Researcher: The target is an HTH araC/xylS-type domain-containing protein from a Bacteroidota bacterium: MKPSKHEHDLVLKAIIEHYTSTQFTAQRLAEIIGITEKRLNDICHTHFGKTPARLIQNYRIQRALEYHAEMGEENFNCILVGFDNHRRYVTALKKYRSTLKQ

The starting antibody Fv, numbered sequentially along each chain, is: VH: DVQLQESGPGLVKPSQSLSLTCSVTGYSITSDNFNSWIRQFPGNKLEWMGYIGFNGGTAFNPSLKSRFSITRDTSKNQFFLKLNSVTTEDTATYYCTRRSIDRSGWDFWGQGTSVTVSS VL: DIQLTQTTSSLSASLGDRVTISCRASQDLDLLLNWYQQKPDGTVKLLIYYASLLASGVPSRFTASGSGRDYSLAISNLEQEDIATYFCQQSVLPPYTFGGGTKLEIK

In silico complex, binder last:
């Protein structure tokens, strides 16, 4: 079944609404909007050129960069944007920043 | 209901400082929001000037950083711009606006206040 | 700084028409692209955030799409109230920048 504009928008809305939960994963995203993970992968590849996990991670990092500007990087706790593991957060941040320089 | 309103002088002389106030109702400037100044030049070009965030941290357009500051008075729910050493190139309509940390769009804008820099 | 180009500075259309306004970025915006409507009296309203999501109170005849560097806003069933200038704006990196605007006139 082809992705629809409605499903495309549901993915984005779910990310915006739920990204701060450390329990929010690509699997949970699919559950929230009522589709399979396979369908979620198809939607994300077709419309965004990324995996659902990458979309979620990127959104979390984008929000974290605004917290850094607001409170200073040393005062920021990555749990505020849904990371429960600091090492994973640092890896994701470094990856995101390298993508922006391209 | 959310409302932002700009106030301040409409005419400023070159080399002086421009000071504007944004008065906010309907939300607290200390909530999860970025409160911003955006200006529009003659000819319609929009320029983001900077913001003051919910904890009082600031970010500024690099083109303005040495001349521009944002402060706030949380007890009056107001935030302010100050632009030093103005020239005629600072003639613009000045808007205050806000967005939440969770969304990327500036969803509430003031009506704008016209400022002319002229001798 | 991220540059946003709206190659069409003005366009004219009839009531009931469909128009499309384009915005091209100097780099990948990762969906952090918004659209604003500025009425002739100077009032500014958010139309679209996160590339395609309608802001509160915006009629469904406004639609938007895009990814990467290329984004568009479509307005169908043009109404008199749609006379405005439309701006794209990126939220990837400070300074947050705007496109040059596209002025819509209805003949």
């Amino acid at each position: 079944m082809k992705p629809s504009k409605h499903e495309h928008d549901l993915v984005l809305k779910a990310i915006i609404e739920h990204y701060t939960s450390t329990q929010f994963t690509a699997q949970r995203l699919a559950e929230i909007i009522g589709i399979t993970e396979k369908r979620l992968n198809d939607i994300c590849h077709t419309h965004f050129g990324k995996t659902p996990a990458r979309l979620i991670q990127n959104y979390r990092i984008q929000r974290a960069l605004e917290y850094h500007a607001e409170m200073g990087e040393e005062n920021f706790n990555c749990i505020l944007v849904g990371f429960d593991n600091h090492r994973r957060y640092v890896t994701a941040l470094k990856k995101y920043r390298s993508t922006l320089k391209q | 209901d959310v409302q932002l309103q700009e106030s301040g002088p409409g005419l400023v002389k070159p080399s002086q400082s421009l000071s504007l106030t944004c008065s906010v109702t309907g939300y607290s400037i200390t909530s999860d929001n970025f409160n911003s100044w955006i200006r529009q030049f003659p000819g319609n070009k929009l320029e983001w000037m900077g913001y003051i965030g919910f904890n009082g941290g600031t970010a500024f357009n690099p083109s303005l950083k040495s001349r521009f500051s944002i402060t706030r008075d949380t007890s009056k729910n107001q935030f302010f711009l100050k632009l030093n050493s103005v020239t005629t190139e600072d003639t613009a309509t000045y808007y205050c606006t806000r967005r939440s940390i969770d969304r990327s769009g500036w969803d509430f804008w003031g009506q704008g206040t016209s400022v002319t820099v002229s001798s | 700084d991220i540059q946003l180009t709206q190659t069409t500075s003005s366009l004219s259309a009839s009531l009931g028409d469909r128009v499309t306004i384009s915005c091209r970025a100097s780099q990948d915006l990762d969906l952090l692209l918004n659209w604003y409507q500025q009425k002739p009296d100077g009032t500014v309203k958010l139309l679209i955030y996160y590339a395609s999501l309608l802001a509160s109170g915006v009629p469904s005849r406004f639609t938007a799409s895009g990814s990467g560097r290329d984004y568009s806003l479509a307005i169908s069933n043009l109404e008199q109230e749609d006379i405005a200038t439309y701006f794209c704006q990126q939220s990837v990196l400070p300074p947050y920048t705007f496109g040059g605007g596209t002025k819509l006139e209805i003949k």

Modeller: Every structure and binding effect we discuss is computed, and none is measured.

Researcher: Take glutamate in place of heavy Asp102, with leucine for light Ser91. In CDR-H3, the aspartate hydrogen-bonds to target Tyr19 and Tyr59; the serine has no steady contact.

Modeller: The modelled interaction gets weaker. Glu102 loses both bonds, Leu91 finds no partner, and heavy Phe54 leaves target Tyr67. The longer acid may fit this spot poorly.

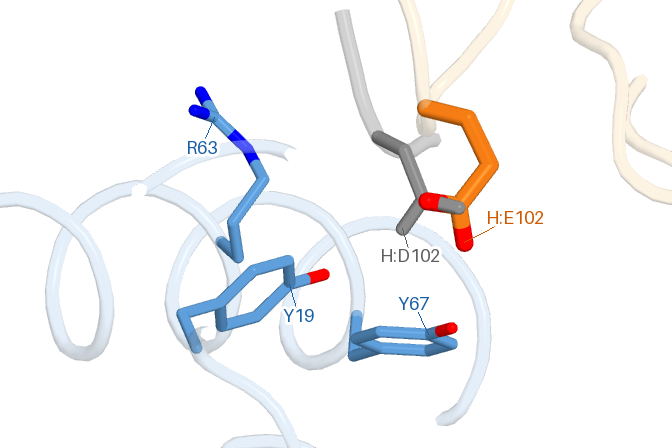
Glutamate in place of heavy Asp102 near target Tyr19, Arg63 and Tyr67, with the old side chain gray, the new orange and the target blue. Dashes in these pictures mark polar contacts in a single prediction; the description keeps to bonds found in a majority of the models.

Researcher: What about tyrosine for light Leu32, alanine for light Ser52 and isoleucine for light Leu53? Leu32 rests on target Gln62, Ser52 hydrogen-bonds to Asp9, and Leu53 lies against Asp9, Leu12 and Lys13.

Modeller: That is predicted to destabilize the complex. Tyr32 adds contacts with target Tyr59 and Arg63, but both CDR-L2 positions let go of Asp9, and light Asp30 loses its bond to target Asn58. Those losses may outweigh the gains.

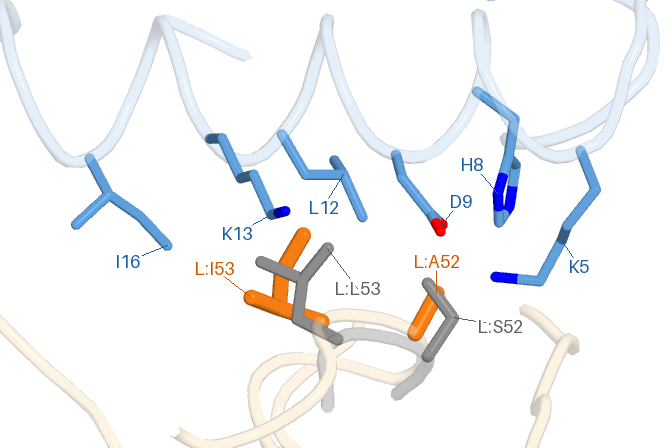
Isoleucine for light Leu53 and alanine for light Ser52, near target Lys5, Asp9 and Leu12.

Researcher: Suppose light Leu53 becomes histidine, with alanine for light Asp30 and phenylalanine for light Tyr96. Asp30 pairs with target Lys50 and hydrogen-bonds to Asn58 and Gln62; light Tyr96 bonds to target Glu66.

Modeller: The modelled interaction gets much weaker, and no reliable pose emerges. Removing a carboxylate and a hydroxyl that both have partners is a plausible cause.

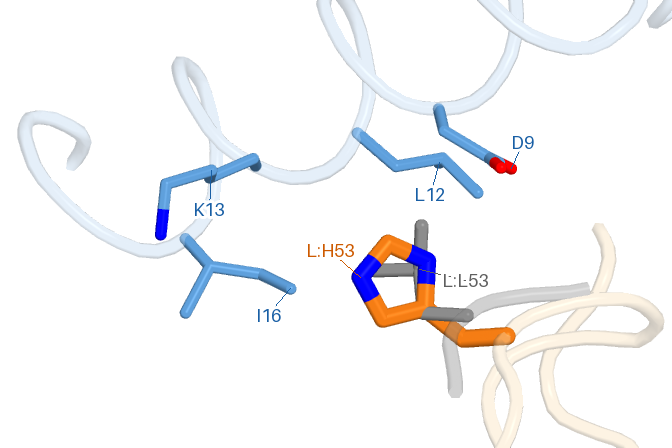
Histidine for light Leu53, near target Asp9, Leu12 and Lys13.

Researcher: And glutamine for light Leu53, glutamate for light Leu31 and lysine for heavy Arg103? Leu31 sits against target Phe48, while Arg103 grazes Ile16 and Tyr59.

Modeller: They are predicted to destabilize the complex strongly, although Glu31 pairs with target Lys50 and Gln53 bonds to the backbone of Asp9. Polar groups against greasy Phe48 and Leu12 may shed water at a cost these bonds cannot repay.

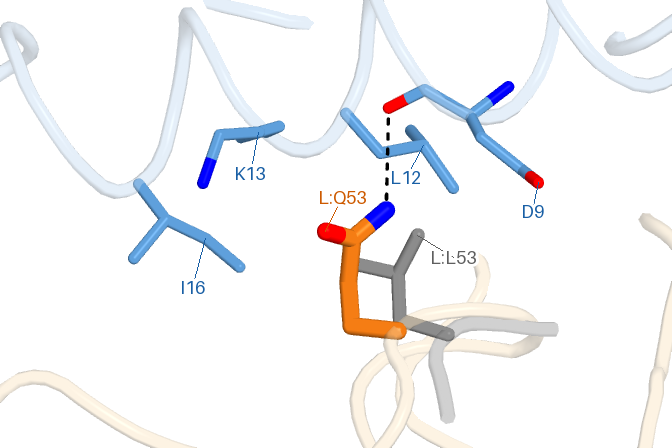
Glutamine for light Leu53, near target Asp9, Leu12 and Ile16.

Researcher: How about arginine for light Tyr50, serine for heavy Gly53 and leucine for heavy Arg99? Tyr50 covers target Leu12, Ile16 and Tyr59, Gly53's backbone bonds to Glu70, and Arg99 forms a salt bridge with Glu66.

Modeller: A far weaker modelled interaction results, with no trustworthy placement. Losing a salt bridge or putting charge on a hydrophobic patch could each be responsible.

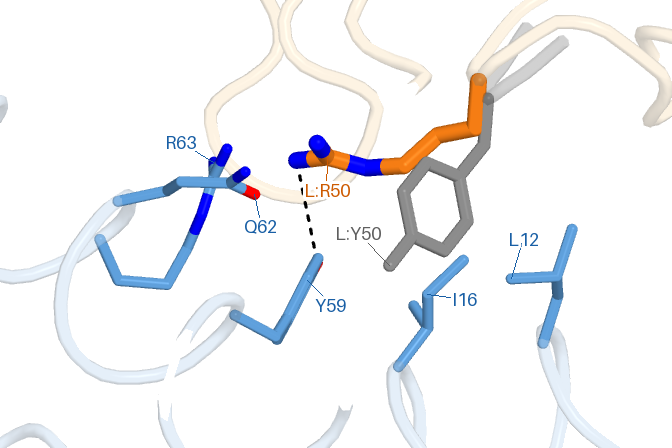
Arginine for light Tyr50, near target Leu12, Ile16 and Tyr59.

Researcher: What if light Tyr50 becomes phenylalanine, and asparagine replaces heavy Gly57, whose backbone bonds to target Glu70?

Modeller: The modelled interaction is essentially unchanged, so the parent stays. Phe50 covers the same patch, and Asn57 touches Glu70 and bonds to its backbone. Light position 50 seems to need the ring more than the hydroxyl.

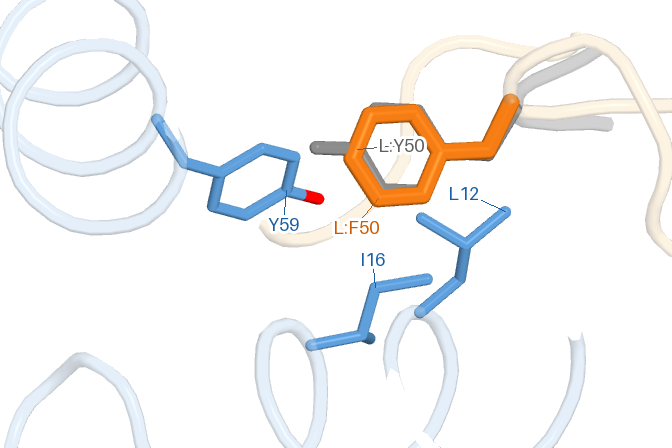
Phenylalanine for light Tyr50, near target Leu12, Ile16 and Tyr59.

Researcher: Consider valine for heavy Gly53 and glycine for light Ser52, which bond to target Glu70 and Asp9 respectively.

Modeller: The pair is predicted to destabilize the complex markedly. Gly52's backbone bonds to target Lys5. Val53 touches Glu70, but it and heavy Asn55 lose their backbone bonds there. A branched side chain may crowd CDR-H2.

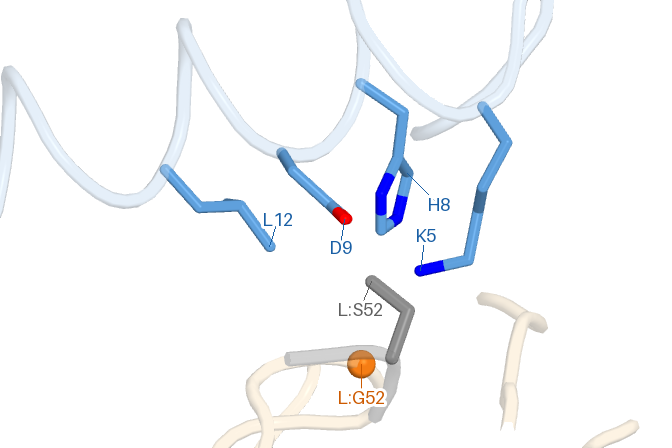
Glycine for light Ser52, near target Lys5 and Asp9.

Researcher: In the light chain, what of valine for Asp30, isoleucine for Leu32 and arginine for Tyr96? The originals engage target Lys50, Asn58, Gln62 and Glu66.

Modeller: The modelled interaction gets much weaker. Arg96 forms a salt bridge with Glu66 and Ile32 still meets Gln62, but Val30 cannot keep the aspartate's salt bridge or hydrogen bonds. That is the likeliest cost.

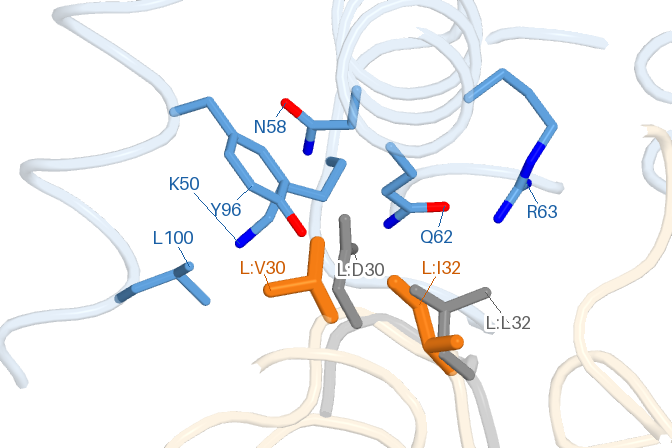
Valine for light Asp30 and isoleucine for light Leu32, near target Lys50, Asn58 and Gln62.

Researcher: Take alanine for heavy Asn55, glutamate for heavy Ser100 and asparagine for light Leu32. Asn55 lies against target Glu70 and bonds to it through the backbone, Ser100 has no steady partner, and Leu32 touches Gln62.

Modeller: These changes are predicted to stabilize the complex, and all carry forward into a new parent. Ala55 keeps both Glu70 contacts, so the amide looks dispensable. Glu100 has no steady partner, Asn32 only brushes the target, and light Tyr96 loses its Glu66 bond. The contacts do not explain the gain.

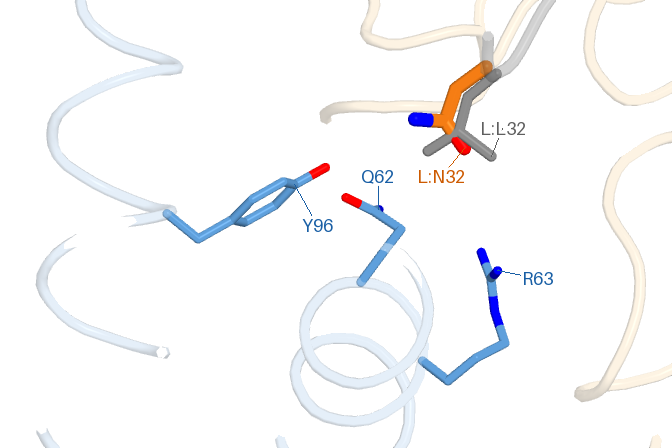
Asparagine for light Leu32, near target Gln62, Arg63 and Tyr96.

Researcher: On that parent, how do leucine for heavy Phe34, proline for heavy Phe54 and tyrosine for light Leu53 fare? Phe34 covers target Glu66 and Glu70, Phe54 covers Tyr67 and Glu70, and Leu53 still meets Leu12.

Modeller: The modelled interaction gets far weaker, and the pose is uncertain. Both rings lie along the same target helix, so losing them together may remove much of the support.

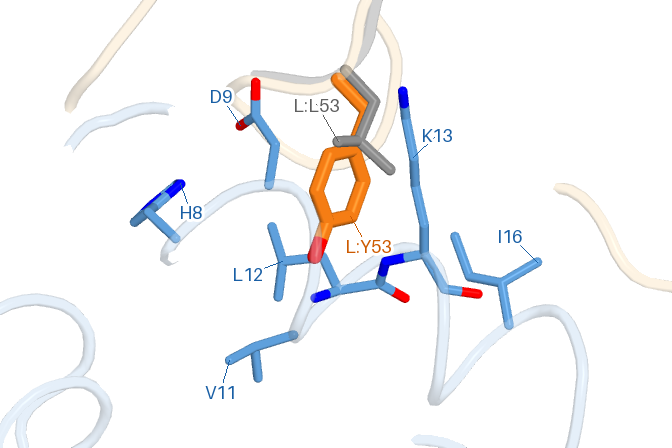
Tyrosine for light Leu53, overlaid on the parent's pose near target Asp9, Leu12 and Lys13.

Researcher: What about proline for heavy Asp102, with alanine for both light Asn32 and light Ser52? Asp102 bonds to target Tyr19 and Tyr59, Asn32 skims Gln62, and Ser52's backbone now bonds to Lys5.

Modeller: This variant is predicted to destabilize the complex substantially. Pro102 keeps the Tyr59 backbone bond but leaves Tyr19, and Ala52 keeps Lys5. Backbone bonds from heavy Ile101 to target Arg63 and light Val92 to target Gln62 disappear, suggesting the loops sit less well.

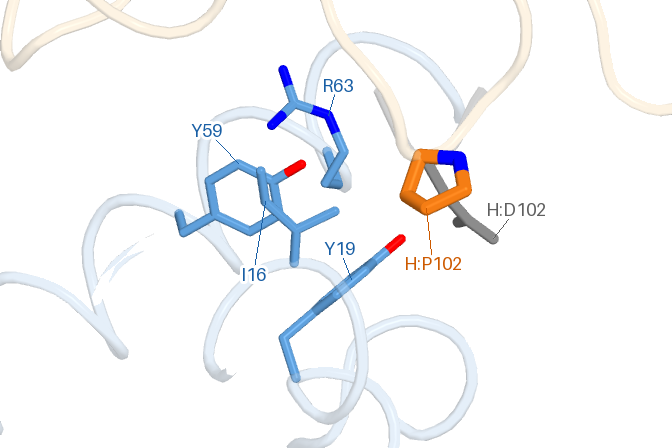
Proline for heavy Asp102, near target Tyr19, Tyr59 and Arg63.

Researcher: And histidine for heavy Phe54, asparagine for heavy Arg103 and threonine for light Leu53? Phe54 lies on target Tyr67 and Glu70, Arg103 grazes Ile16, and Leu53 rests on Leu12.

Modeller: Here the modelled interaction is much weaker, without a dependable pose. Making two hydrophobic contacts more polar may be the reason.

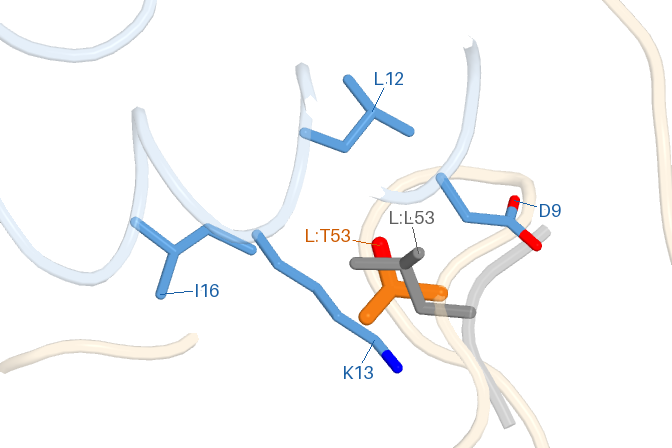
Threonine for light Leu53, near target Asp9, Leu12 and Lys13.

Researcher: Suppose tyrosine replaces heavy Gly53 and leucine replaces heavy Phe54, both beside target Glu70, with phenylalanine for light Tyr50 on its hydrophobic patch.

Modeller: The modelled interaction gets weaker. Tyr53 touches Glu70 without the backbone bond, Leu54 loses Tyr67, and heavy Gly56 releases Glu70. Phe50 keeps its contacts and was tolerated earlier, which points to CDR-H2.

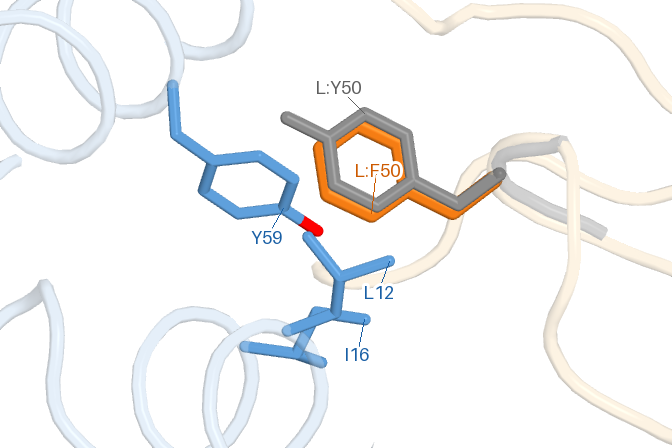
Phenylalanine for light Tyr50, near target Leu12, Ile16 and Tyr59.

Researcher: What happens with lysine for heavy Asp32 and valine for heavy Ala59? Neither original has a steady target contact.

Modeller: A stronger modelled interaction follows, and this variant becomes the parent. Lys32, in CDR-H1, lies against target Tyr67 and hydrogen-bonds to it, while Val59 just reaches Ala69. Lysine's reach, and the removal of an acid near the target's glutamates, may help, though the changes are not separated.

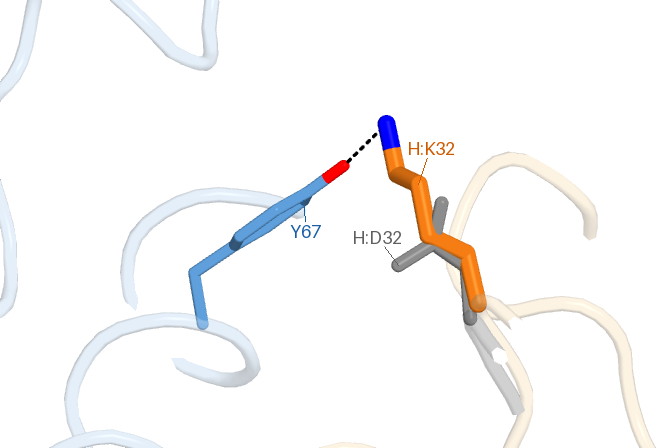
Lysine for heavy Asp32, near target Tyr67.

Researcher: How about proline for heavy Phe34, asparagine for heavy Ile101 and lysine for light Asn32? Phe34 touches target Glu66 and Glu70, Ile101 touches Tyr67, and Asn32 touches Gln62.

Modeller: They are predicted to destabilize the complex severely. Light Lys32 pairs with Glu66 and Asn101 bonds to target Arg63, but packing is lost at heavy 34 and 101, and CDR-H2's bonds to Glu70 are disrupted. New polar links apparently cannot replace that fit.

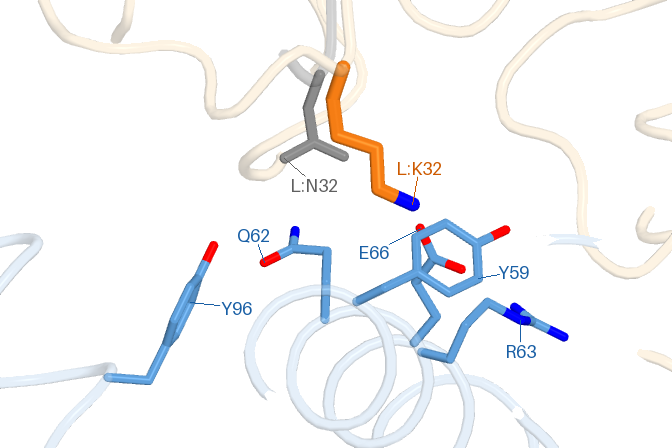
Lysine for light Asn32, near target Gln62 and Glu66.

Researcher: Take phenylalanine for heavy Ile101, proline for heavy Asp102 and alanine for light Ser52. Ile101 rests on target Tyr67, Asp102 bonds to Tyr19, Tyr59 and Tyr67, and Ser52's backbone bonds to Lys5.

Modeller: The modelled interaction gets stronger, making this the parent. Phe101 spans target Arg63 and Tyr67, Pro102 lies against Tyr19 and Arg63, and the backbone bonds to Tyr59 and Lys5 survive. The proline and alanine appeared in a losing variant, so context seems to matter: here they have Phe101 and a different parent, and light Asn32 is retained.

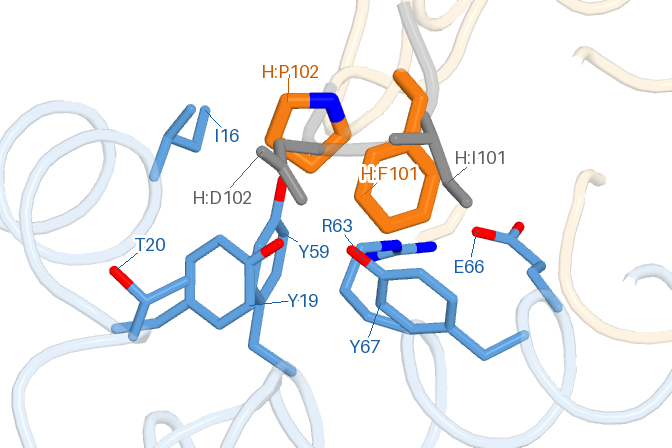
Phenylalanine for heavy Ile101 and proline for heavy Asp102, near target Tyr19, Arg63 and Tyr67.

Researcher: What about tyrosine for heavy Ala55, which holds target Glu70, and asparagine for heavy Phe101, which covers Arg63 and Tyr67?

Modeller: A large destabilization of the complex is predicted. Tyr55 adds contact with target Tyr67 and Met71, but Asn101 only skims its neighbours, and heavy Gly53 loses its Glu70 bond. Both variants with Asn101 fare badly, suggesting this site prefers hydrophobic bulk.

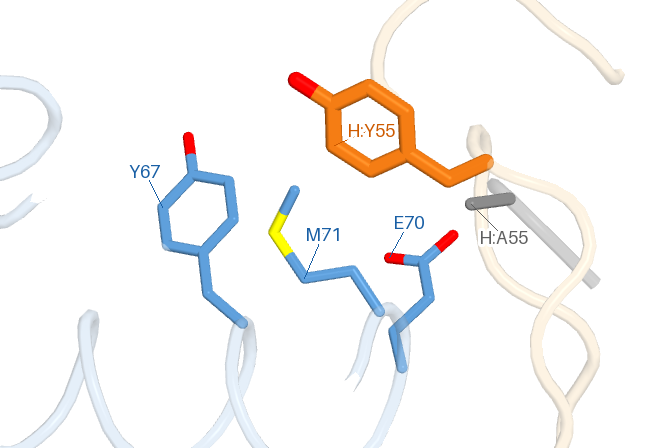
Tyrosine for heavy Ala55, near target Tyr67, Glu70 and Met71.

Researcher: Which design is best overall?

Modeller: The one carrying heavy Lys32, Ala55, Val59, Glu100, Phe101 and Pro102, with light Asn32 and Ala52. Its modelled interaction is far stronger than the start's, and its predicted interface is confident: VH: DVQLQESGPGLVKPSQSLSLTCSVTGYSITSKNFNSWIRQFPGNKLEWMGYIGFAGGTVFNPSLKSRFSITRDTSKNQFFLKLNSVTTEDTATYYCTRREFPRSGWDFWGQGTSVTVSS VL: DIQLTQTTSSLSASLGDRVTISCRASQDLDLNLNWYQQKPDGTVKLLIYYAALLASGVPSRFTASGSGRDYSLAISNLEQEDIATYFCQQSVLPPYTFGGGTKLEIK

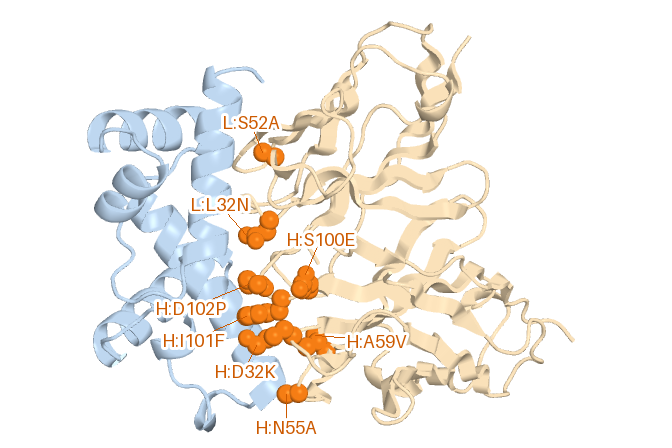
The final complex, with the target pale blue, the binder pale orange and side chains that differ from the start as orange spheres.

Researcher: So what does this target want from a binder?

Modeller: Along the helix bearing target Arg63, Glu66, Tyr67 and Glu70, the predictions favor aromatic rings at heavy 34, 54 and 101, with proline beside Phe101. They favor heavy Lys32 reaching Tyr67, heavy Arg99 pairing with Glu66, and small residues at heavy 53 and 55 whose backbones bond to Glu70.

In the light chain, they favor Asp30 facing target Lys50 and Asn58, Leu31 on Phe48, and an aromatic residue at 50 with Leu53 over the patch around Leu12. They disfavor enlarging heavy Gly53, removing the light Asp30 carboxylate, and trading hydrophobic packing for polar groups, even when a new bond forms. Every variant combines changes, so these single-position preferences remain inferences.